# Side-chain swaps in a nanobody against a bacterial ABM domain-containing protein

The nanobody covers a largely helical patch of its target, a bacterial ABM domain-containing protein, along with an adjoining loop and strand. This surface mixes hydrophobic side chains with charged and polar ones.

Target sequence: MSKKVYCIAQFLPKPGQEQALFQVLQALEPNTLREDGCQQYIVTRHIPSPFAEGESFPIVFNEIWRDMASFEAHCQRTEIKSFFERYCLAEDGLAAKWNVCVYSDEPAQYERSPPPGLTLMQ

Starting nanobody: QLQLVESGGGLVQAGGSMRLSCAASGTLSVDVMGWHRQAPGKQRELVAKIDGGSTEYDDSVKGRFTISRDNTKNTVYLQMNSLKVEDTAVYYCAARYEKVPFPWYWGQGTQVTVSS

Predicted starting complex, target first:
Amino acid sequence: MSKKVYCIAQFLPKPGQEQALFQVLQALEPNTLREDGCQQYIVTRHIPSPFAEGESFPIVFNEIWRDMASFEAHCQRTEIKSFFERYCLAEDGLAAKWNVCVYSDEPAQYERSPPPGLTLMQ
Amino acid sequence: QLQLVESGGGLVQAGGSMRLSCAASGTLSVDVMGWHRQAPGKQRELVAKIDGGSTEYDDSVKGRFTISRDNTKNTVYLQMNSLKVEDTAVYYCAARYEKVPFPWYWGQGTQVTVSS
């Protein structure tokens, strides 16, 4: 059975580049939403709330993929590689920092190390 | 889009030497370059890679193969000395950028055949 993959891709724009970076990221949505296995692909902005005081990058993609294979196929698309090369890796790009993480809502099996200050034996 | 162009493969007698070259086309300097090989009936395996000043070699080629890189040309080399019949494989150039969510770029491969 396929396991859904949730992806959070976070971007810190260079000074003065937030709107430009957001627009470039949003432009990735139409072709990505047509990919086999794309279930959600939307760029969002961090907003303040007194009920959610956590820190966040200013710009975050919220993605859902049918399985790991569909996520990995997405990452290998020319448009996606070109975005990173042009706007993230290039010296004159728009992003200062980025961070891409994936998550599962399935039970995990870990090889465990205890957290600092805690020893757990299973 | 990053393209990798290999050259230098071919036929060589056991005990001989051969040098492979791979140039990365494009405007950006890649972070890691290397060589993998795939012998008939085997899985593709790392031969050597270079990441900044650090090199890594498969145990079967240590002391015989040397990886080097010319960052001004975005080009990696594999000097292969004391070649053995078991070194026969398709050799693939590989490159990647760090901290991006996509895998290695691969060349099309070049055949190296070591005859006894």
């Amino acid at each position: 059975m396929s396991k859904k993959v949730y992806c959070i891709a976070q971007f810190l724009p260079k000074p003065g580049q937030e709107q430009a970076l957001f627009q470039v990221l949003q432009a990735l949505e139409p072709n990505t939403l047509r990919e086999d296995g794309c279930q959600q692909y939307i760029v969002t902005r961090h907003i303040p709330s007194p009920f959610a005081e956590g820190e966040s990058f200013p710009i975050v993609f919220n993605e859902i993929w049918r399985d790991m294979a569909s996520f990995e196929a997405h990452c290998q698309r020319t448009e996606i590689k070109s975005f990173f090369e042009r706007y993230c890796l290039a010296e004159d790009g728009l992003a200062a920092k980025w961070n891409v993480c994936v998550y599962s809502d399935e039970p995990a099996q870990y090889e465990r190390s205890p957290p600092p200050g805690l020893t757990l034996m299973q | 889009q990053l393209q990798l162009v290999e050259s230098g493969g071919g036929l060589v007698q056991a005990g001989g030497s051969m040098r492979l070259s791979c140039a990365a086309s494009g405007t950006l300097s890649v972070d890691v370059m290397g060589w993998h090989r795939q012998a008939p009936g085997k899985q593709r395996e790392l031969v050597a890679k270079i990441d900044g000043g650090s090199t890594e070699y498969d145990d079967s080629v240590k002391g015989r193969f040397t990886i080097s890189r010319d960052n001004t040309k975005n080009t990696v080399y594999l000097q292969m000395n004391s070649l053995k019949v078991e070194d026969t494989a398709v050799y693939y150039c590989a490159a990647r950028y760090e901290k991006v969510p996509f895998p290695w770029y691969w060349g099309q491969g070049t055949q190296v055949t070591v005859s006894s």

Every structure and effect on binding described here comes from computation, not experiment. Residues are numbered sequentially along each chain, not by an antibody scheme.

At the start, the nanobody's CDR3 loop makes most of the contacts, joined by Leu28 of CDR1 and Gln1 of the framework. Each mutant is built on the running best, initially this design, and compared with it.

## Y105K

The Y105K mutant is predicted to bind worse than the running best. In CDR3, Tyr105 lies against target Lys81 and hydrogen-bonds to target Glu85. Lysine could in principle pair with that glutamate, but losing the ring and adding positive charge near Lys81 may cost more. The mutant cannot be placed reliably on the target.

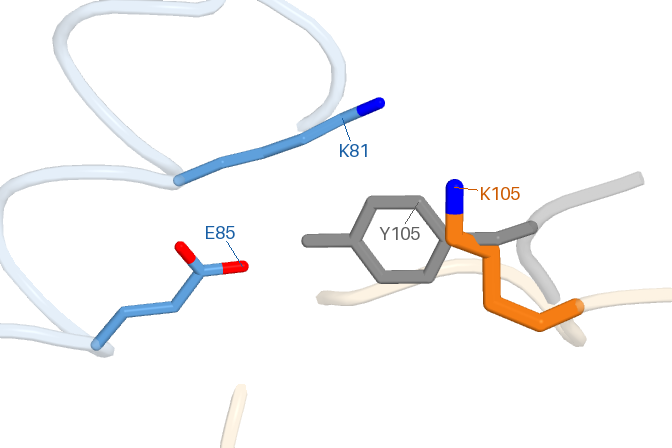
Y105K is shown with the old side chain in gray, the new one in orange, and target Lys81 and Glu85 in blue. Here and below, any dashes link polar atoms that lie close in one sampled model; the text goes by what most predictions agree on, which may be fewer bonds.

## P103Y

The model says P103Y weakens the interface. Pro103 of CDR3 rests against target Gln76, whereas the tyrosine mutant has no dependable binding geometry. A large aromatic ring may be hard to accommodate here.

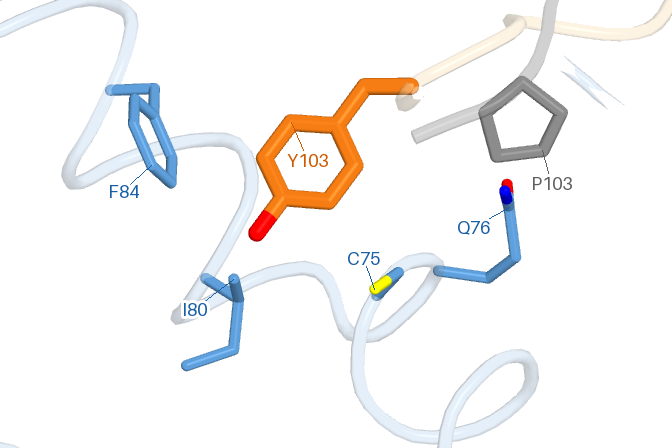
P103Y is shown with target Cys75, Gln76, Ile80 and Phe84.

## L28T

L28T probably impairs binding, according to the prediction. Leu28 of CDR1 touches target Glu85, Leu89 and Ala90. Shorter, more polar threonine may cover this patch less well, though the mutant's placement is uncertain.

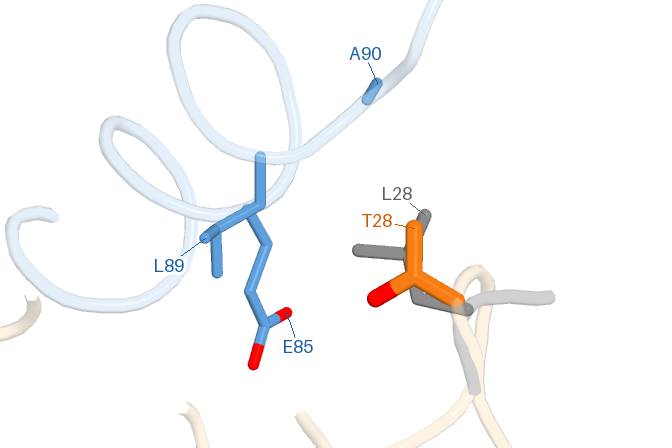
L28T is laid onto the earlier design's pose beside target Glu85, Leu89 and Ala90.

## E98R

Computed binding after E98R is on par with that of the running best. Glu98 of CDR3 only grazes target Leu89, and arginine finds no lasting partner, although binder Pro101 gains contact with target Cys75. Charge seems to matter little here, and the swap is not kept.

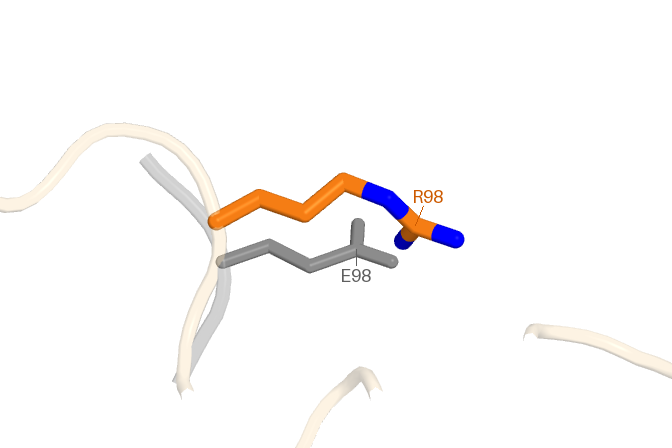
E98R is shown with no target residue near enough to draw.

## P101M/F102D

P101M/F102D appears highly detrimental to modelled binding. In CDR3, Pro101 contacts target Phe84 and Val100, while Phe102 meets target Cys75, Lys81 and Phe84. The mutant's pose is unresolved. Aspartate would plausibly be costly against such a nonpolar surface, but its effect cannot be separated from the loss of the rigid proline.

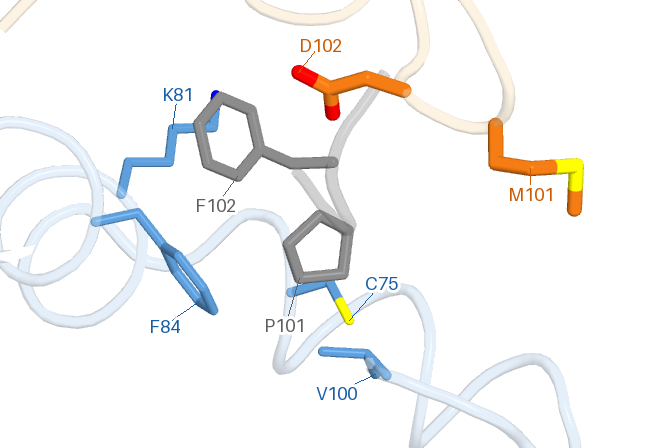
P101M/F102D is overlaid on the earlier pose with target Cys75, Lys81, Phe84 and Val100.

## K99T

The K99T mutant is expected to be a worse binder than the running best. Lys99 of CDR3 makes a backbone hydrogen bond to target Trp98. Threonine branches close to the backbone and might disfavor the required loop shape, but no trustworthy pose is available to check this.

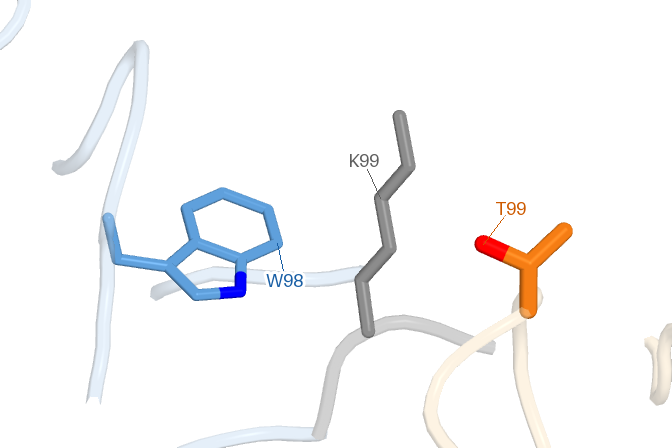
K99T is overlaid on the earlier pose next to target Trp98.

## P103L

According to the model, P103L greatly strengthens the interface. Where proline touches target Gln76, leucine reaches target Cys75, Lys81 and Phe84. Its flexible, nonpolar side chain seems to suit this patch, which includes the lysine's hydrocarbon stem, in a way tyrosine does not.

Other contacts shift too. Binder Lys99 gains target Leu89, binder Val100 gains target Trp98, and binder Phe102 gains target Val100. Meanwhile, binder Pro101 leaves target Phe84 and Val100, and binder Leu28 leaves target Ala90. The benefit may therefore involve a reseating of CDR3. P103L is carried forward.

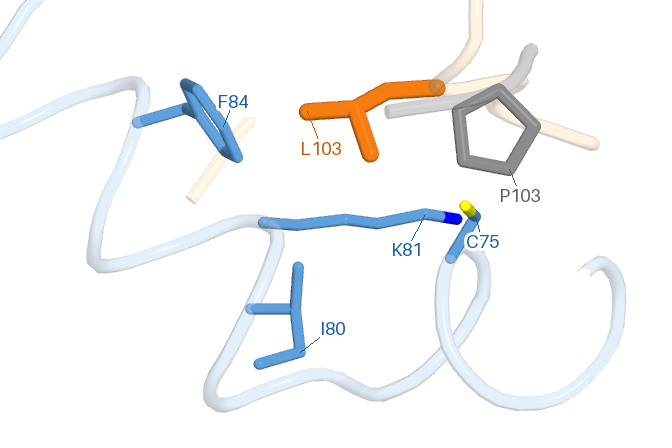
P103L is shown with target Cys75, Ile80, Lys81 and Phe84, with the old binder laid onto the new pose.

## W104L

W104L probably improves binding, by the model's estimate. This CDR3 position keeps its backbone hydrogen bond to target Lys81 and adds one to target Gln76. Binder Gln1 also settles against target Thr78 and hydrogen-bonds to its backbone. The smaller side chain may let the main chain approach more closely. W104L joins P103L in the running best.

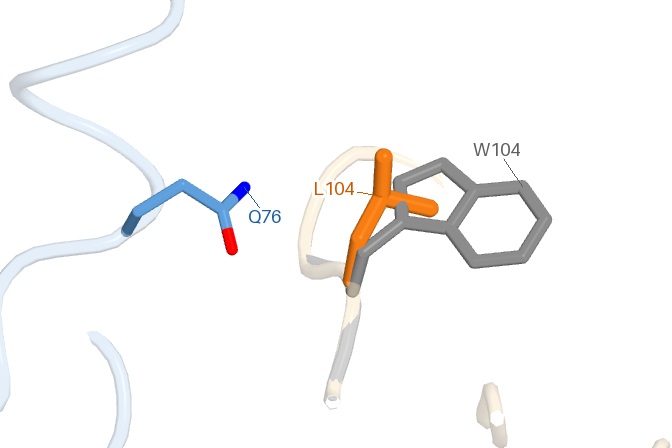
W104L is shown beside target Gln76.

## F102L

Predicted binding after F102L is worse than that of the running best. Leucine at this CDR3 position touches the same target residues as phenylalanine: Cys75, Phe84 and Val100. It may cover them less fully than the broad ring, and binder Gln1 loses its hydrogen bond to the backbone of target Thr78.

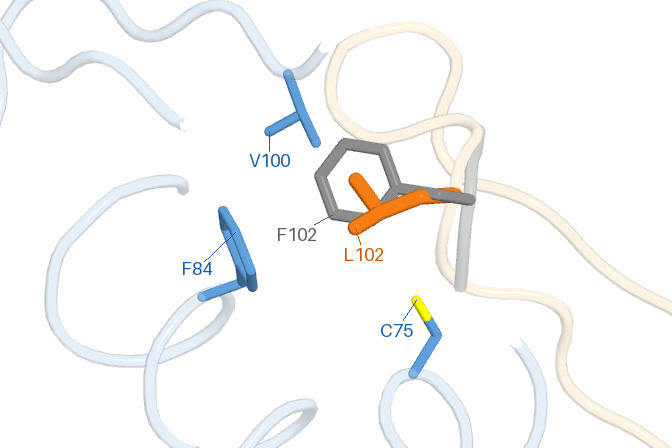
F102L is shown with target Cys75, Phe84 and Val100.

## Y97L

Y97L appears very damaging to computed binding. Tyr97 of CDR3 leans on target Leu89, which the shorter leucine scarcely reaches. Binder Gln1 also loses its contacts with target Thr78 and Lys81, suggesting that the tyrosine helps position more of the nanobody than its own loop.

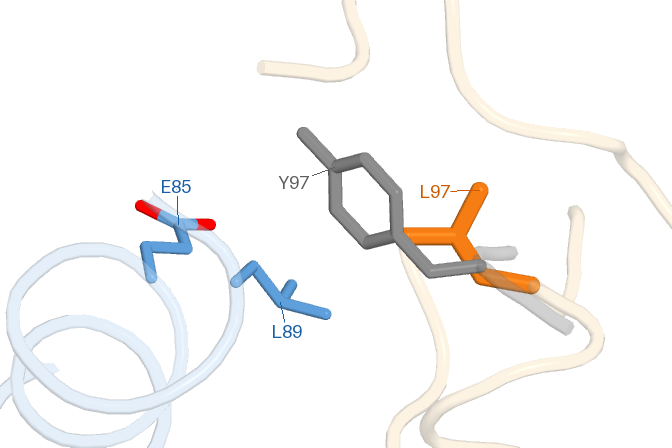
Y97L is shown with target Glu85 and Leu89.

## F102W/Y105Q

The F102W/Y105Q mutant is predicted to bind far worse than the running best. One CDR3 swap enlarges the ring facing target Cys75, Phe84 and Val100, and the other removes the tyrosine that engages target Lys81 and Glu85. Crowding, lost packing or both could be responsible, but the mutant's uncertain placement leaves this open.

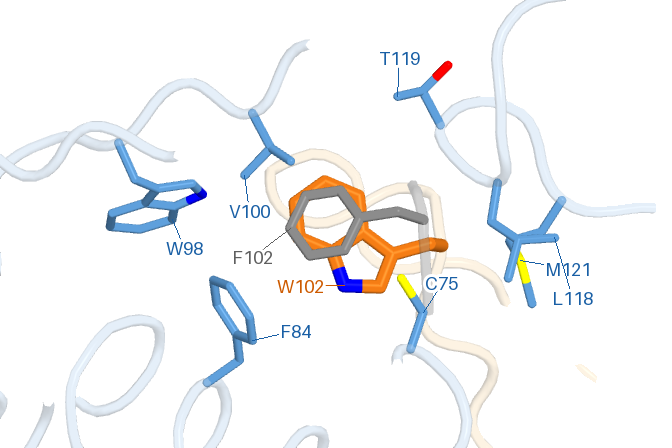
F102W is shown with target residues including Cys75, Phe84, Trp98 and Val100.

## S29T/L104W

The model says S29T/L104W weakens the interface. Neither serine nor threonine at CDR1 position 29 keeps contact with the target. Restoring binder Trp104 removes the backbone hydrogen bond to target Gln76, although binder Tyr105 gains packing against target Glu85. The earlier W104L result points to the tryptophan as the likelier cause.

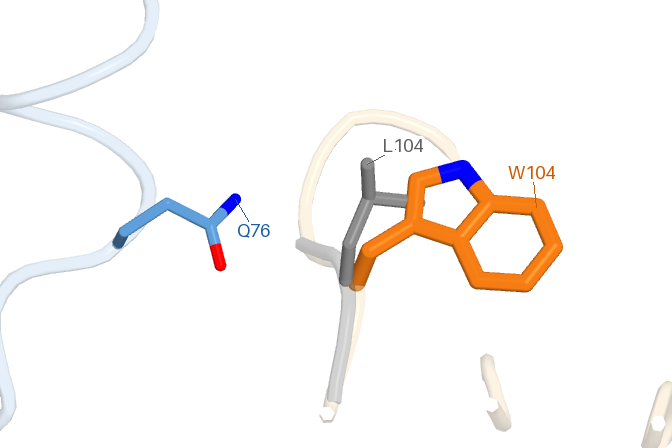
L104W is shown beside target Gln76.

## L28I/V30P

L28I/V30P probably improves binding, the calculation suggests. In CDR1, Leu28 touches target Glu85 and Leu89, whereas Ile28 touches target Leu89 and Ala90, a more uniformly nonpolar pair. Binder position 30 makes no persistent contact before or after, though proline might stiffen the loop. Neither swap can be credited alone, and both are carried forward.

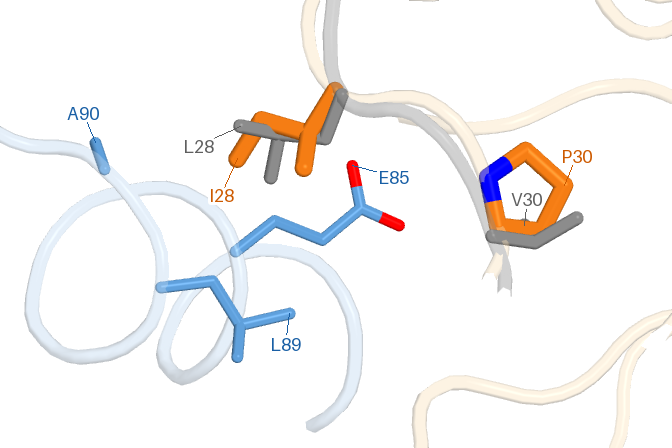
L28I/V30P is shown with target Glu85, Leu89 and Ala90.

## L103F

Modelled binding after L103F is far worse than that of the running best. Phenylalanine retains this CDR3 position's contacts with target Cys75, Lys81 and Phe84 and adds target Ile80, while binder Gln1 loses a hydrogen bond to target Ser82. As with tyrosine, the ring may be too bulky: touching more of the target need not mean fitting it better.

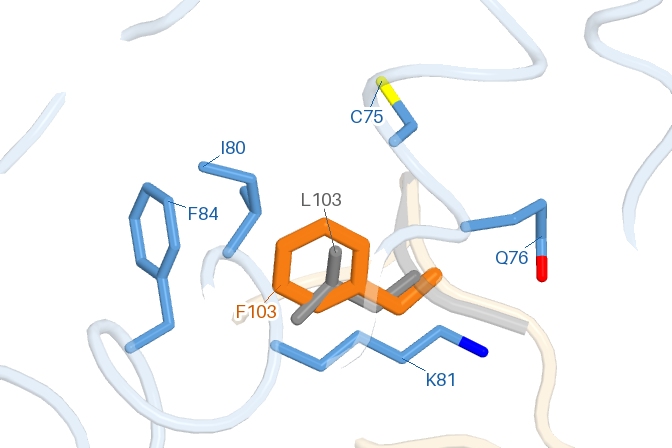
L103F is shown with target Cys75, Gln76, Ile80, Lys81 and Phe84.

## R96S

R96S appears inconsequential for predicted binding. Arg96 of CDR3 merely brushes target Met121, and serine has no stable contact, so there seems to be little to lose. The running best keeps arginine.

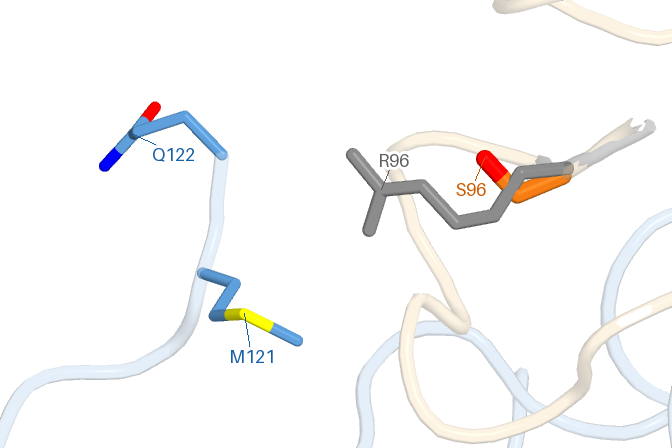
R96S is shown with target Met121 and Gln122.

## R96T

The R96T mutant is expected to bind about as well as the running best. Threonine likewise gives up the faint contact with target Met121, supporting the view that binder position 96 is peripheral. The swap is not kept.

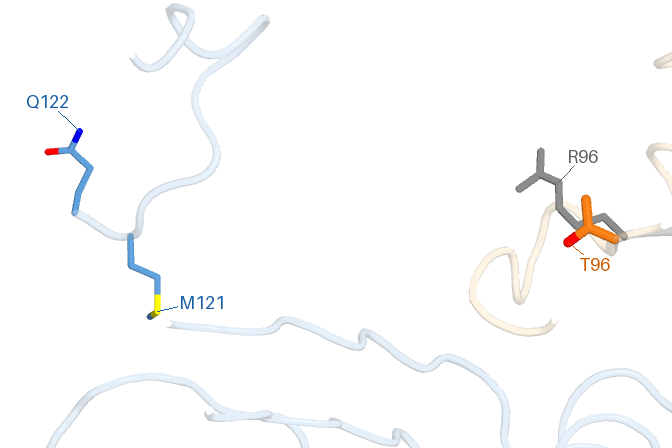
R96T is shown with target Met121 and Gln122.

## The resulting design

The best design overall carries L28I/V30P/P103L/W104L. It is predicted to bind far better than the starting nanobody, and its interface is modelled with confidence.

Final nanobody: QLQLVESGGGLVQAGGSMRLSCAASGTISPDVMGWHRQAPGKQRELVAKIDGGSTEYDDSVKGRFTISRDNTKNTVYLQMNSLKVEDTAVYYCAARYEKVPFLLYWGQGTQVTVSS

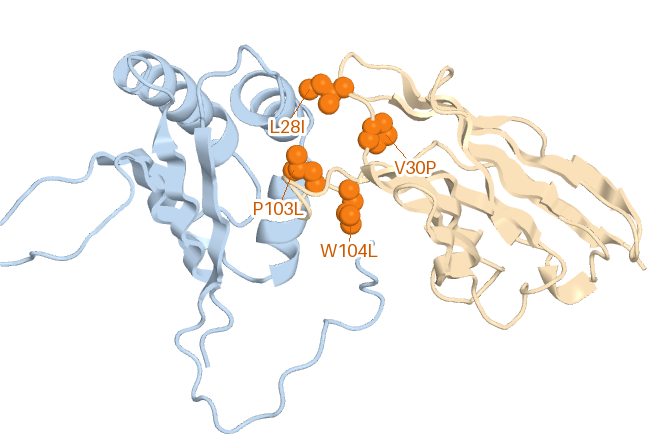
The final complex shows the target in pale blue and the nanobody in pale orange, with side chains that differ from the start as orange spheres.

## What this target wants from a binder

The predictions favor a hydrophobic CDR3 shaped to the surface around target Cys75 and Phe84, with phenylalanine at binder position 102 and leucine at 103. Binder Lys99 and Val100 extend the interface to target Leu89 and Trp98. At binder position 104, leucine is preferred to tryptophan, apparently because it permits better backbone hydrogen bonding.

Around this core, the predictions favor binder Tyr97 against target Leu89, and binder Tyr105 against target Lys81 and Glu85. In CDR1 they prefer a nonpolar residue at 28, with Ile28 and Pro30 supported only as a pair. Binder Gln1 adds hydrogen bonds along the target helix, though it is never itself swapped.

On the binder, the predictions argue against aromatic rings at 103, leucine at 97 or 102, threonine at 28 or 99, and lysine at 105. The swaps tried at 96 and 98 leave predicted binding about the same.